Antibody side chains at a NifU domain surface

The target is the bacterial NIF system FeS cluster assembly NifU C-terminal domain-containing protein.

Target sequence: MREKVETVLNKVRPALLADGGNVELVDVEDGVVKVRLTGACGSCPMSTRTLHLGVERVLRQEIPEIKALVAV

Starting antibody Fv, with heavy (HC) and light (LC) chains each numbered sequentially: VH: EVKLVESGGGLVQPGGSLSLSCAASGFPFKYFEMTWVRQPPGKALEWLALIRNEDKGETTEYSASVKGRFTISRDNSQSILYLQMNALRAEDSATYYCTRSPYGLAALFYWGQGTTLTVSS VL: DIQMTQSPASLSVSVGETVTITCRATKNIDDDLAWYQQKQGRSPQLLVYAADHLKDGVPSRFSGSGSGTQFSLRINSLQSEDFGNYYCQHLYDPPYTFGGGTKLEIK

Here is the predicted structure of the unmutated complex.
């Protein structure tokens, strides 16, 4: 599962950077994906909450067996 | 800064054709789903069409009101979104908006200023 | 296709009042609903997405609620800049139809 998740996150990272954020994979355990979501700056156009929702929806579309995305 | 600038609106006779374009800048265009929305004068917003990003195969969806008459397309190398409109009717008179969602969401976070089409006999 | 019924069509209210606008979907759309504000002569602006997620920069007097088929946008302590048109939109399956709009006018 970790390798699939990493592949999807690498695909979405250019789009996240464009919207002022980034994502780092921290861990994958029992279908729970843990990530670190960051804004690129304090005045970024999108919150980490918005980016989290977008990343979660894409991950679930690509890897339906994912149970949850958790931001640390 | 994300920018969306529509152009190509004007006056057309019923049955005519017109192509709209939307110049996109400030983001890596090929990664994003793009949407056309229109608004007839004094009326509600109407969702028209979307074209998916490159890694989703650039597949398209249309509202029933324009399916078969309108074609959405994109040029990822030039960052331009298009709307080819054929068999135009009076009810197609509207301001047409180019819109973009964040990756993974469908909500329309970014809007252009719009371009106006008038179809009159 | 999923249809959105938005009500009321118009409201005439005073600054400082609390307003609620509703949308009903013809089938379950989970939380896939957005709200937009459009001021006269301007492009629409997103207020709320995913039913209850406030877009960054939108004042906290706005809030969205609901799931399934029933949704609301609430505006507490209305300000003069809040007058204009409001639209809901479902984002469940294409076509992503809009509601008919609500015109919010100063009394």
């Amino acid at each position: 599962m970790r390798e699939k998740v990493e592949t999807v996150l690498n695909k979405v990272r250019p789009a996240l950077l464009a919207d002022g954020g980034n994502v780092e994979l921290v861990d994958v355990e029992d279908g729970v994906v843990k990530v670190r979501l960051t804004g690129a700056c304090g005045s970024c156009p999108m919150s980490t909450r918005t980016l989290h929702l977008g990343v979660e929806r894409v991950l679930r579309q690509e890897i339906p067996e994912i149970k949850a995305l958790v931001a640390v | 800064e994300v920018k969306l600038v529509e152009s190509g609106g004007g006056l057309v006779q019923p049955g005519g054709s017109l192509s709209l374009s939307c110049a996109a800048s400030g983001f890596p265009f090929k990664y994003f789903e793009m949407t056309w929305v229109r608004q007839p004068p004094g009326k509600a917003l109407e969702w028209l069409a979307l074209i998916r990003n490159e890694d989703k195969g650039e597949t398209t969806e249309y509202s029933a009101s324009v399916k078969g008459r309108f074609t959405i397309s994109r040029d990822n190398s030039q960052s331009i979104l298009y709307l080819q409109m054929n068999a135009l009717r009076a009810e197609d008179s509207a301001t047409y908006y180019c819109t973009r969602s964040p990756y993974g969401l469908a909500a329309l976070f970014y809007w252009g200023q719009g371009t106006t089409l008038t179809v009159s006999s | 296709d999923i249809q959105m019924t938005q009500s009321p069509a118009s409201l005439s209210v005073s600054v400082g009042e609390t307003v609620t606008i509703t949308c009903r979907a013809t089938k379950n759309i989970d939380d896939d609903l957005a709200w937009y504000q459009q001021k006269q002569g301007r492009s629409p602006q997103l207020l709320v997405y995913a039913a209850d997620h406030l877009k960054d920069g939108v004042p906290s007097r706005f809030s969205g609620s609901g799931s399934g088929t029933q949704f609301s946008l609430r505006i507490n302590s209305l300000q003069s800049e809040d007058f204009g048109n409001y639209y809901c939109q479902h984002l469940y399956d294409p076509p992503y139809t809009f509601g008919g709009g609500t015109k919010l006018e100063i009394k």

Nothing here was measured in an experiment; the structures and the effects on binding are all computed predictions.

Problem 1. The starting design is the first incumbent, or best design so far. What do HC P102T and HC Y103A do to it?

Solution. The modelled interaction gets much stronger, and this candidate becomes the incumbent. HC T102 keeps proline's contact with target M46 and adds a hydrogen bond to target D19. HC Y103 lay against target V12, A15 and V58, which alanine only grazes. The new bond or relief of crowding could be responsible, but neither replacement is tested alone.

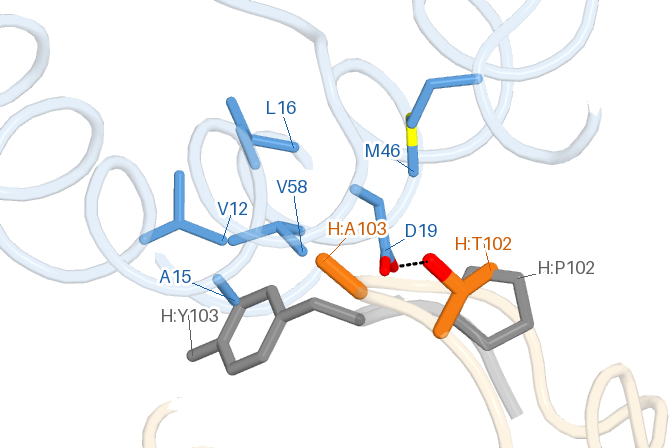
HC Y103A and HC P102T near target V12, A15, D19, M46 and V58, with old side chains gray, new ones orange and target residues blue. The close-ups each come from a single predicted structure, whose polar contacts are dashed; some don't hold up in repeat predictions, and the text doesn't count them.

Problem 2. How does a candidate with HC R100N and LC D31E fare?

Solution. The pair is expected to hurt badly, so the incumbent stays. HC R100 formed a salt bridge with target D19, and LC D31 another with target R57. The candidate cannot be placed reliably on the target. Glutamate preserves its position's charge while asparagine does not, making the lost arginine the likelier cause.

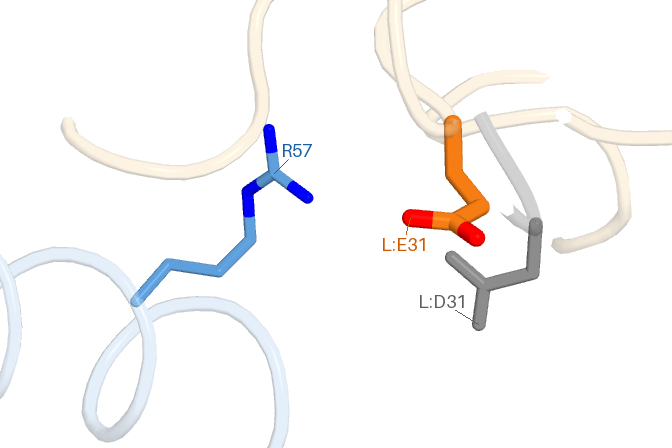
LC D31E beside target R57.

Problem 3. What follows from HC D55S with LC D32N?

Solution. Predicted binding is about the same, and neither replacement is kept. HC S55 gives up a salt bridge to target K11, while LC N32 turns a salt bridge with target R57 into a hydrogen bond. Neither negative charge appears essential.

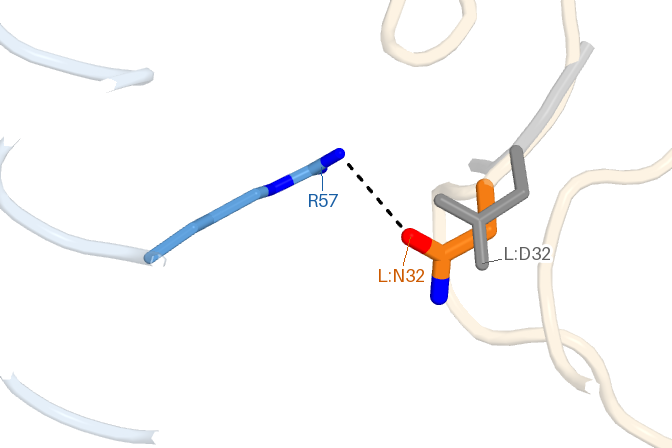
LC D32N beside target R57.

Problem 4. Where do HC L105A and LC D56Y take the design?

Solution. The modelled interaction gets much weaker, and the candidate is dropped. HC L105 covered target L53, G54 and R57, whereas alanine only brushes target T50. LC residue 56 moves from target S47 to S43, and HC T102 loses its contacts with target D19 and M46. Removing leucine's nonpolar bulk from the helix is a plausible cause, though the tyrosine may contribute.

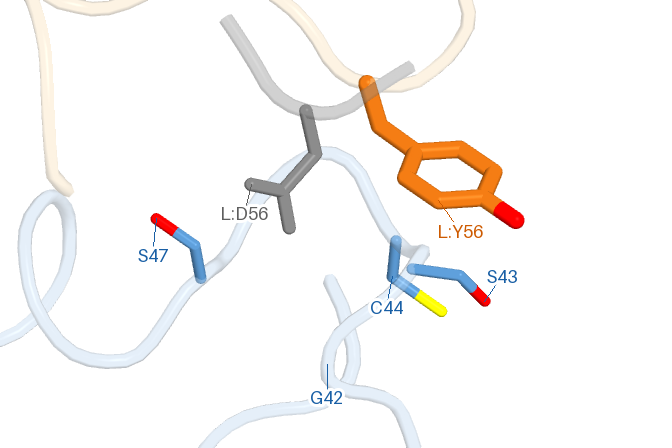
LC D56Y near target G42, S43, C44 and S47.

Problem 5. What is the effect of HC L105D plus LC Y49P?

Solution. They are expected to hurt severely and are discarded. No dependable complex emerges, so only the old contacts offer clues. Aspartate puts a charge where HC L105 met the target helix. Proline removes a framework ring that lay against target T50 and L53, along with its hydrogen bond to target T50.

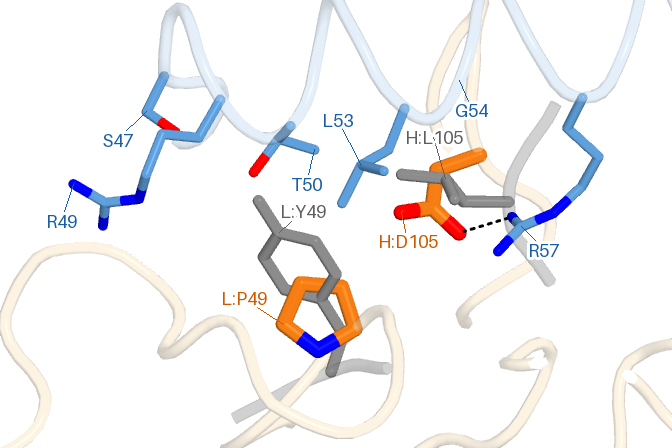
HC L105D and LC Y49P near target T50, L53, G54 and R57.

Problem 6. How do HC T102I and LC D56Q compare with the incumbent?

Solution. They are expected to help, and both are carried forward. HC I102 still touches target M46 but gives up threonine's hydrogen bond to target D19. LC Q56 rests against target P45, where aspartate met target S47. Isoleucine may suit the nonpolar methionine better, although the credit cannot be divided.

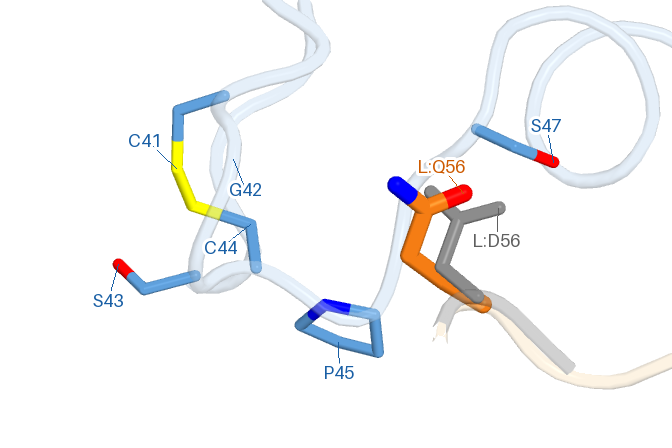
LC D56Q along target C41 to P45 and S47.

Problem 7. What happens with HC A103P and HC G104V?

Solution. The modelled interaction gets far weaker, with no trustworthy placement, and the incumbent stands. Both small residues sat lightly against target G54 and V58. Proline restricts the backbone and removes its amide hydrogen, while valine adds branched bulk, so the loop may no longer fit.

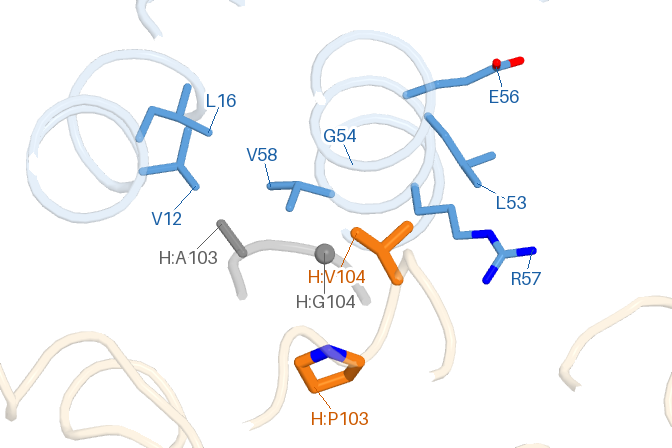
HC G104V and HC A103P overlaid on the incumbent's pose, near target V12, L16, G54, R57 and V58.

Problem 8. What comes of pairing HC F109G with LC D52Q?

Solution. This candidate is expected to hurt and is set aside. HC F109 leaned on target P45 and LC D52 formed a salt bridge with target R49; neither successor holds a lasting contact. LC H53 also loses its hydrogen bond to target R49, and LC D31 and D32 their bridges to target R57. New contacts at HC A103 apparently cannot compensate.

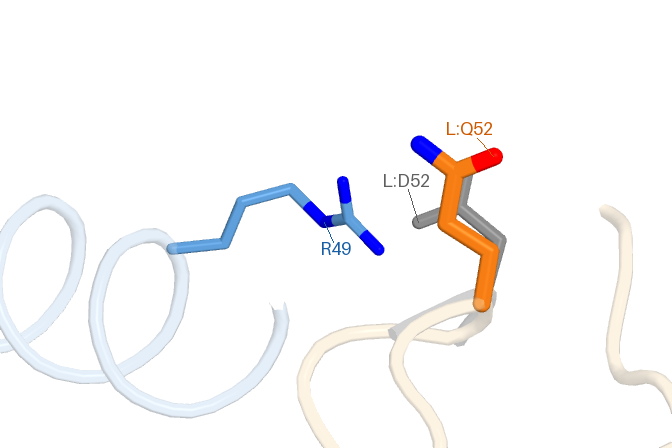
LC D52Q beside target R49.

Problem 9. How does the design respond to HC Y110S and LC D52Y?

Solution. Its modelled interaction gets much weaker, so neither is retained. HC Y110 touched target P45 and hydrogen-bonded to target D19, while LC D52 paired with target R49. Serine may be too short, and tyrosine lacks aspartate's charge, but there is no reliable structure to check either idea.

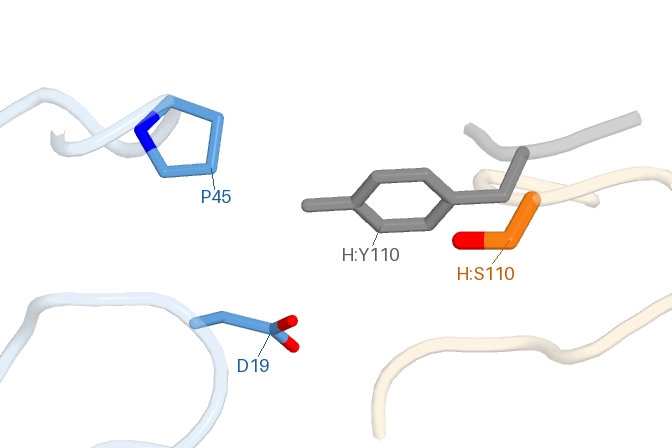
HC Y110S near target D19 and P45.

Problem 10. What do HC L105K and LC D52P bring?

Solution. They are expected to hurt greatly, leaving the incumbent in place. How the candidate would sit is uncertain. Lysine would replace leucine's nonpolar contact with a positive charge near target R57, and proline cannot keep the salt bridge to target R49. Either could be costly.

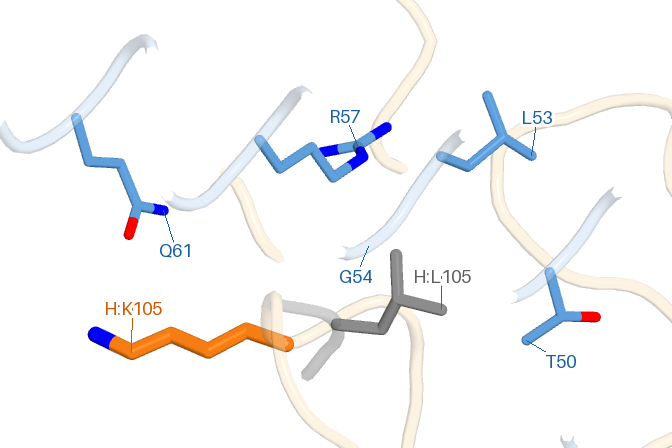
HC L105K near target L53, G54 and R57.

Problem 11. What if the replacements are HC Y31N and HC Y110F?

Solution. The modelled interaction holds roughly level, and the incumbent remains. HC N31 only skims target P14, where tyrosine rested. HC F110 loses the hydrogen bond to target D19 but stays against target P45, suggesting that the hydroxyl is dispensable.

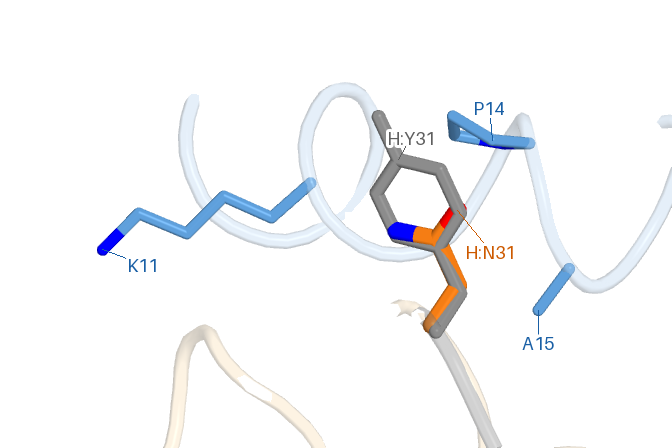
HC Y31N near target K11, P14 and A15.

Problem 12. How do LC H53Y and LC Q56D perform together?

Solution. They are expected to make little difference and are not adopted. LC Y53 keeps histidine's packing against target R49 and L53 without its hydrogen bond, and LC D52 loses its salt bridge. LC D56 trades target P45 for target S47, bonding to its backbone. Gains and losses may cancel.

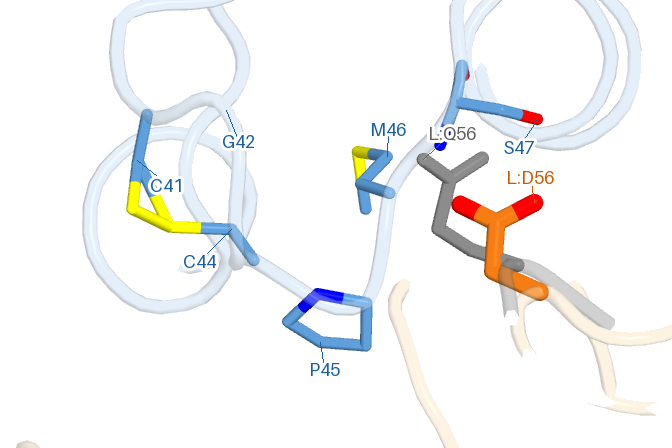
LC Q56D near target P45, M46 and S47.

Problem 13. What results from HC F109L with LC D32S?

Solution. The modelled interaction gets stronger, giving a new incumbent. Leucine keeps phenylalanine's contact with target P45. LC S32 has no stable partner, and both LC salt bridges to target R57 disappear. HC A103 settles against target A15 and L16, its backbone bonding to target D19. Similar shifts accompanied the setback in Problem 8, so they alone do not explain the gain.

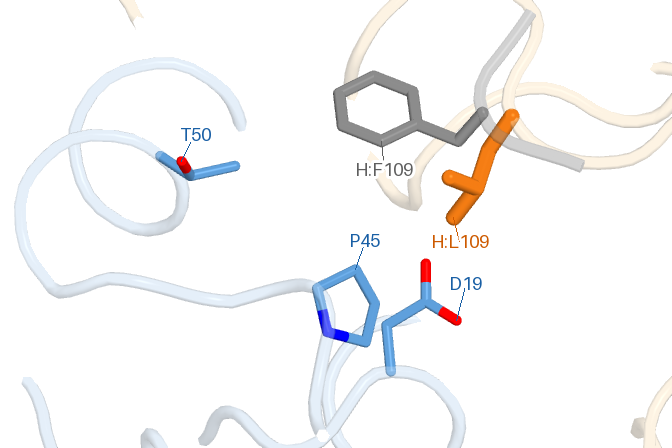
HC F109L near target D19, P45 and T50.

Problem 14. Where does a candidate carrying HC R100Y and LC Q56Y land?

Solution. Its modelled interaction is far weaker, without a credible bound arrangement, and it is dropped. Tyrosine cannot reproduce the salt bridge from HC R100 to target D19. LC Q56 lay against target G42 and S43, bonding to the glycine's backbone, and a rigid ring may fit that loop poorly.

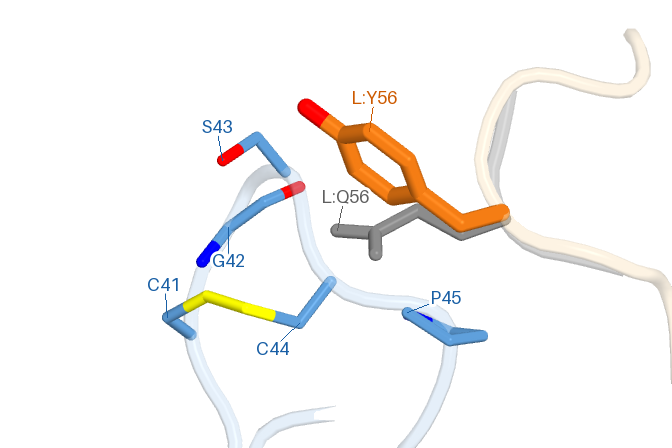
LC Q56Y overlaid on the incumbent's pose, along target C41 to P45.

Problem 15. What do HC D55Y and HC G104A change?

Solution. Predicted binding scarcely moves, so the incumbent is kept. HC Y55 retains contact with target K11, adds target V12 and removes a like charge near target E62. HC A104 preserves the backbone hydrogen bond to target R57 and adds contact with target G54. There seems to be room for a methyl group, but extra contact brings no clear benefit.

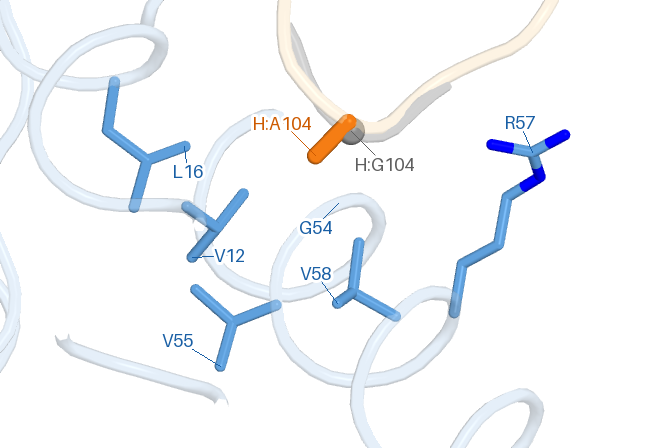
HC G104A near target G54, R57 and V58.

Problem 16. How do HC R100A and HC A103D turn out?

Solution. They are expected to hurt heavily and are not kept. The complex cannot be modelled with confidence. Alanine removes the salt bridge to target D19, while aspartate puts a negative charge where HC A103 nestled against target A15, L16 and D19. Lost attraction and new repulsion could both contribute.

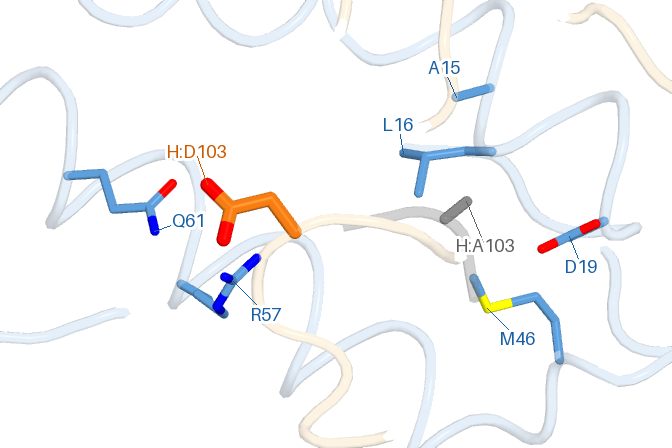
HC A103D overlaid on the incumbent's pose, near target A15, L16 and D19.

The best design is the candidate from Problem 13, carrying HC P102I, Y103A and F109L with LC D32S and D56Q. Its interface is confidently modelled, and its predicted binding is much stronger than the starting design's.

Final sequence: VH: EVKLVESGGGLVQPGGSLSLSCAASGFPFKYFEMTWVRQPPGKALEWLALIRNEDKGETTEYSASVKGRFTISRDNSQSILYLQMNALRAEDSATYYCTRSIAGLAALLYWGQGTTLTVSS VL: DIQMTQSPASLSVSVGETVTITCRATKNIDDSLAWYQQKQGRSPQLLVYAADHLKQGVPSRFSGSGSGTQFSLRINSLQSEDFGNYYCQHLYDPPYTFGGGTKLEIK

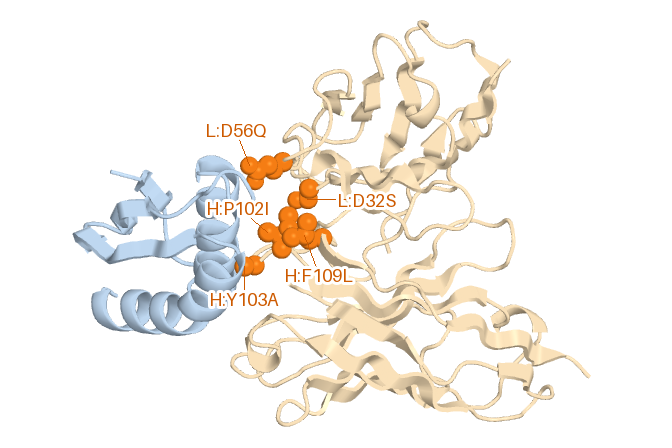
The whole final complex, with the target pale blue, the binder pale orange and side chains that differ from the start as orange spheres.

The predictions favor a binder built around the third HC binding loop, although paired replacements make each preference an inference. Arginine at HC 100 answers target D19, and leucine at HC 105 covers the helix at target L53, G54 and R57. Every candidate replacing either is expected to hurt greatly. Between them, the favored pattern is isoleucine at HC 102, alanine at HC 103 against target A15 and L16, and glycine or alanine at HC 104.

Around that loop, the models favor a nonpolar side chain at HC 109 for target P45, an aromatic ring at HC 110, tyrosine at LC 49 for target T50, and aspartate at LC 52 for target R49. Glutamine at LC 56 suits the target loop at G42 and S43, with aspartate apparently tolerated. The LC salt bridges to target R57 seem optional.

The predictions argue against charge or shortening at HC 105, proline or aspartate at HC 103, bulky side chains at HC 103 and 104, and tyrosine at LC 56.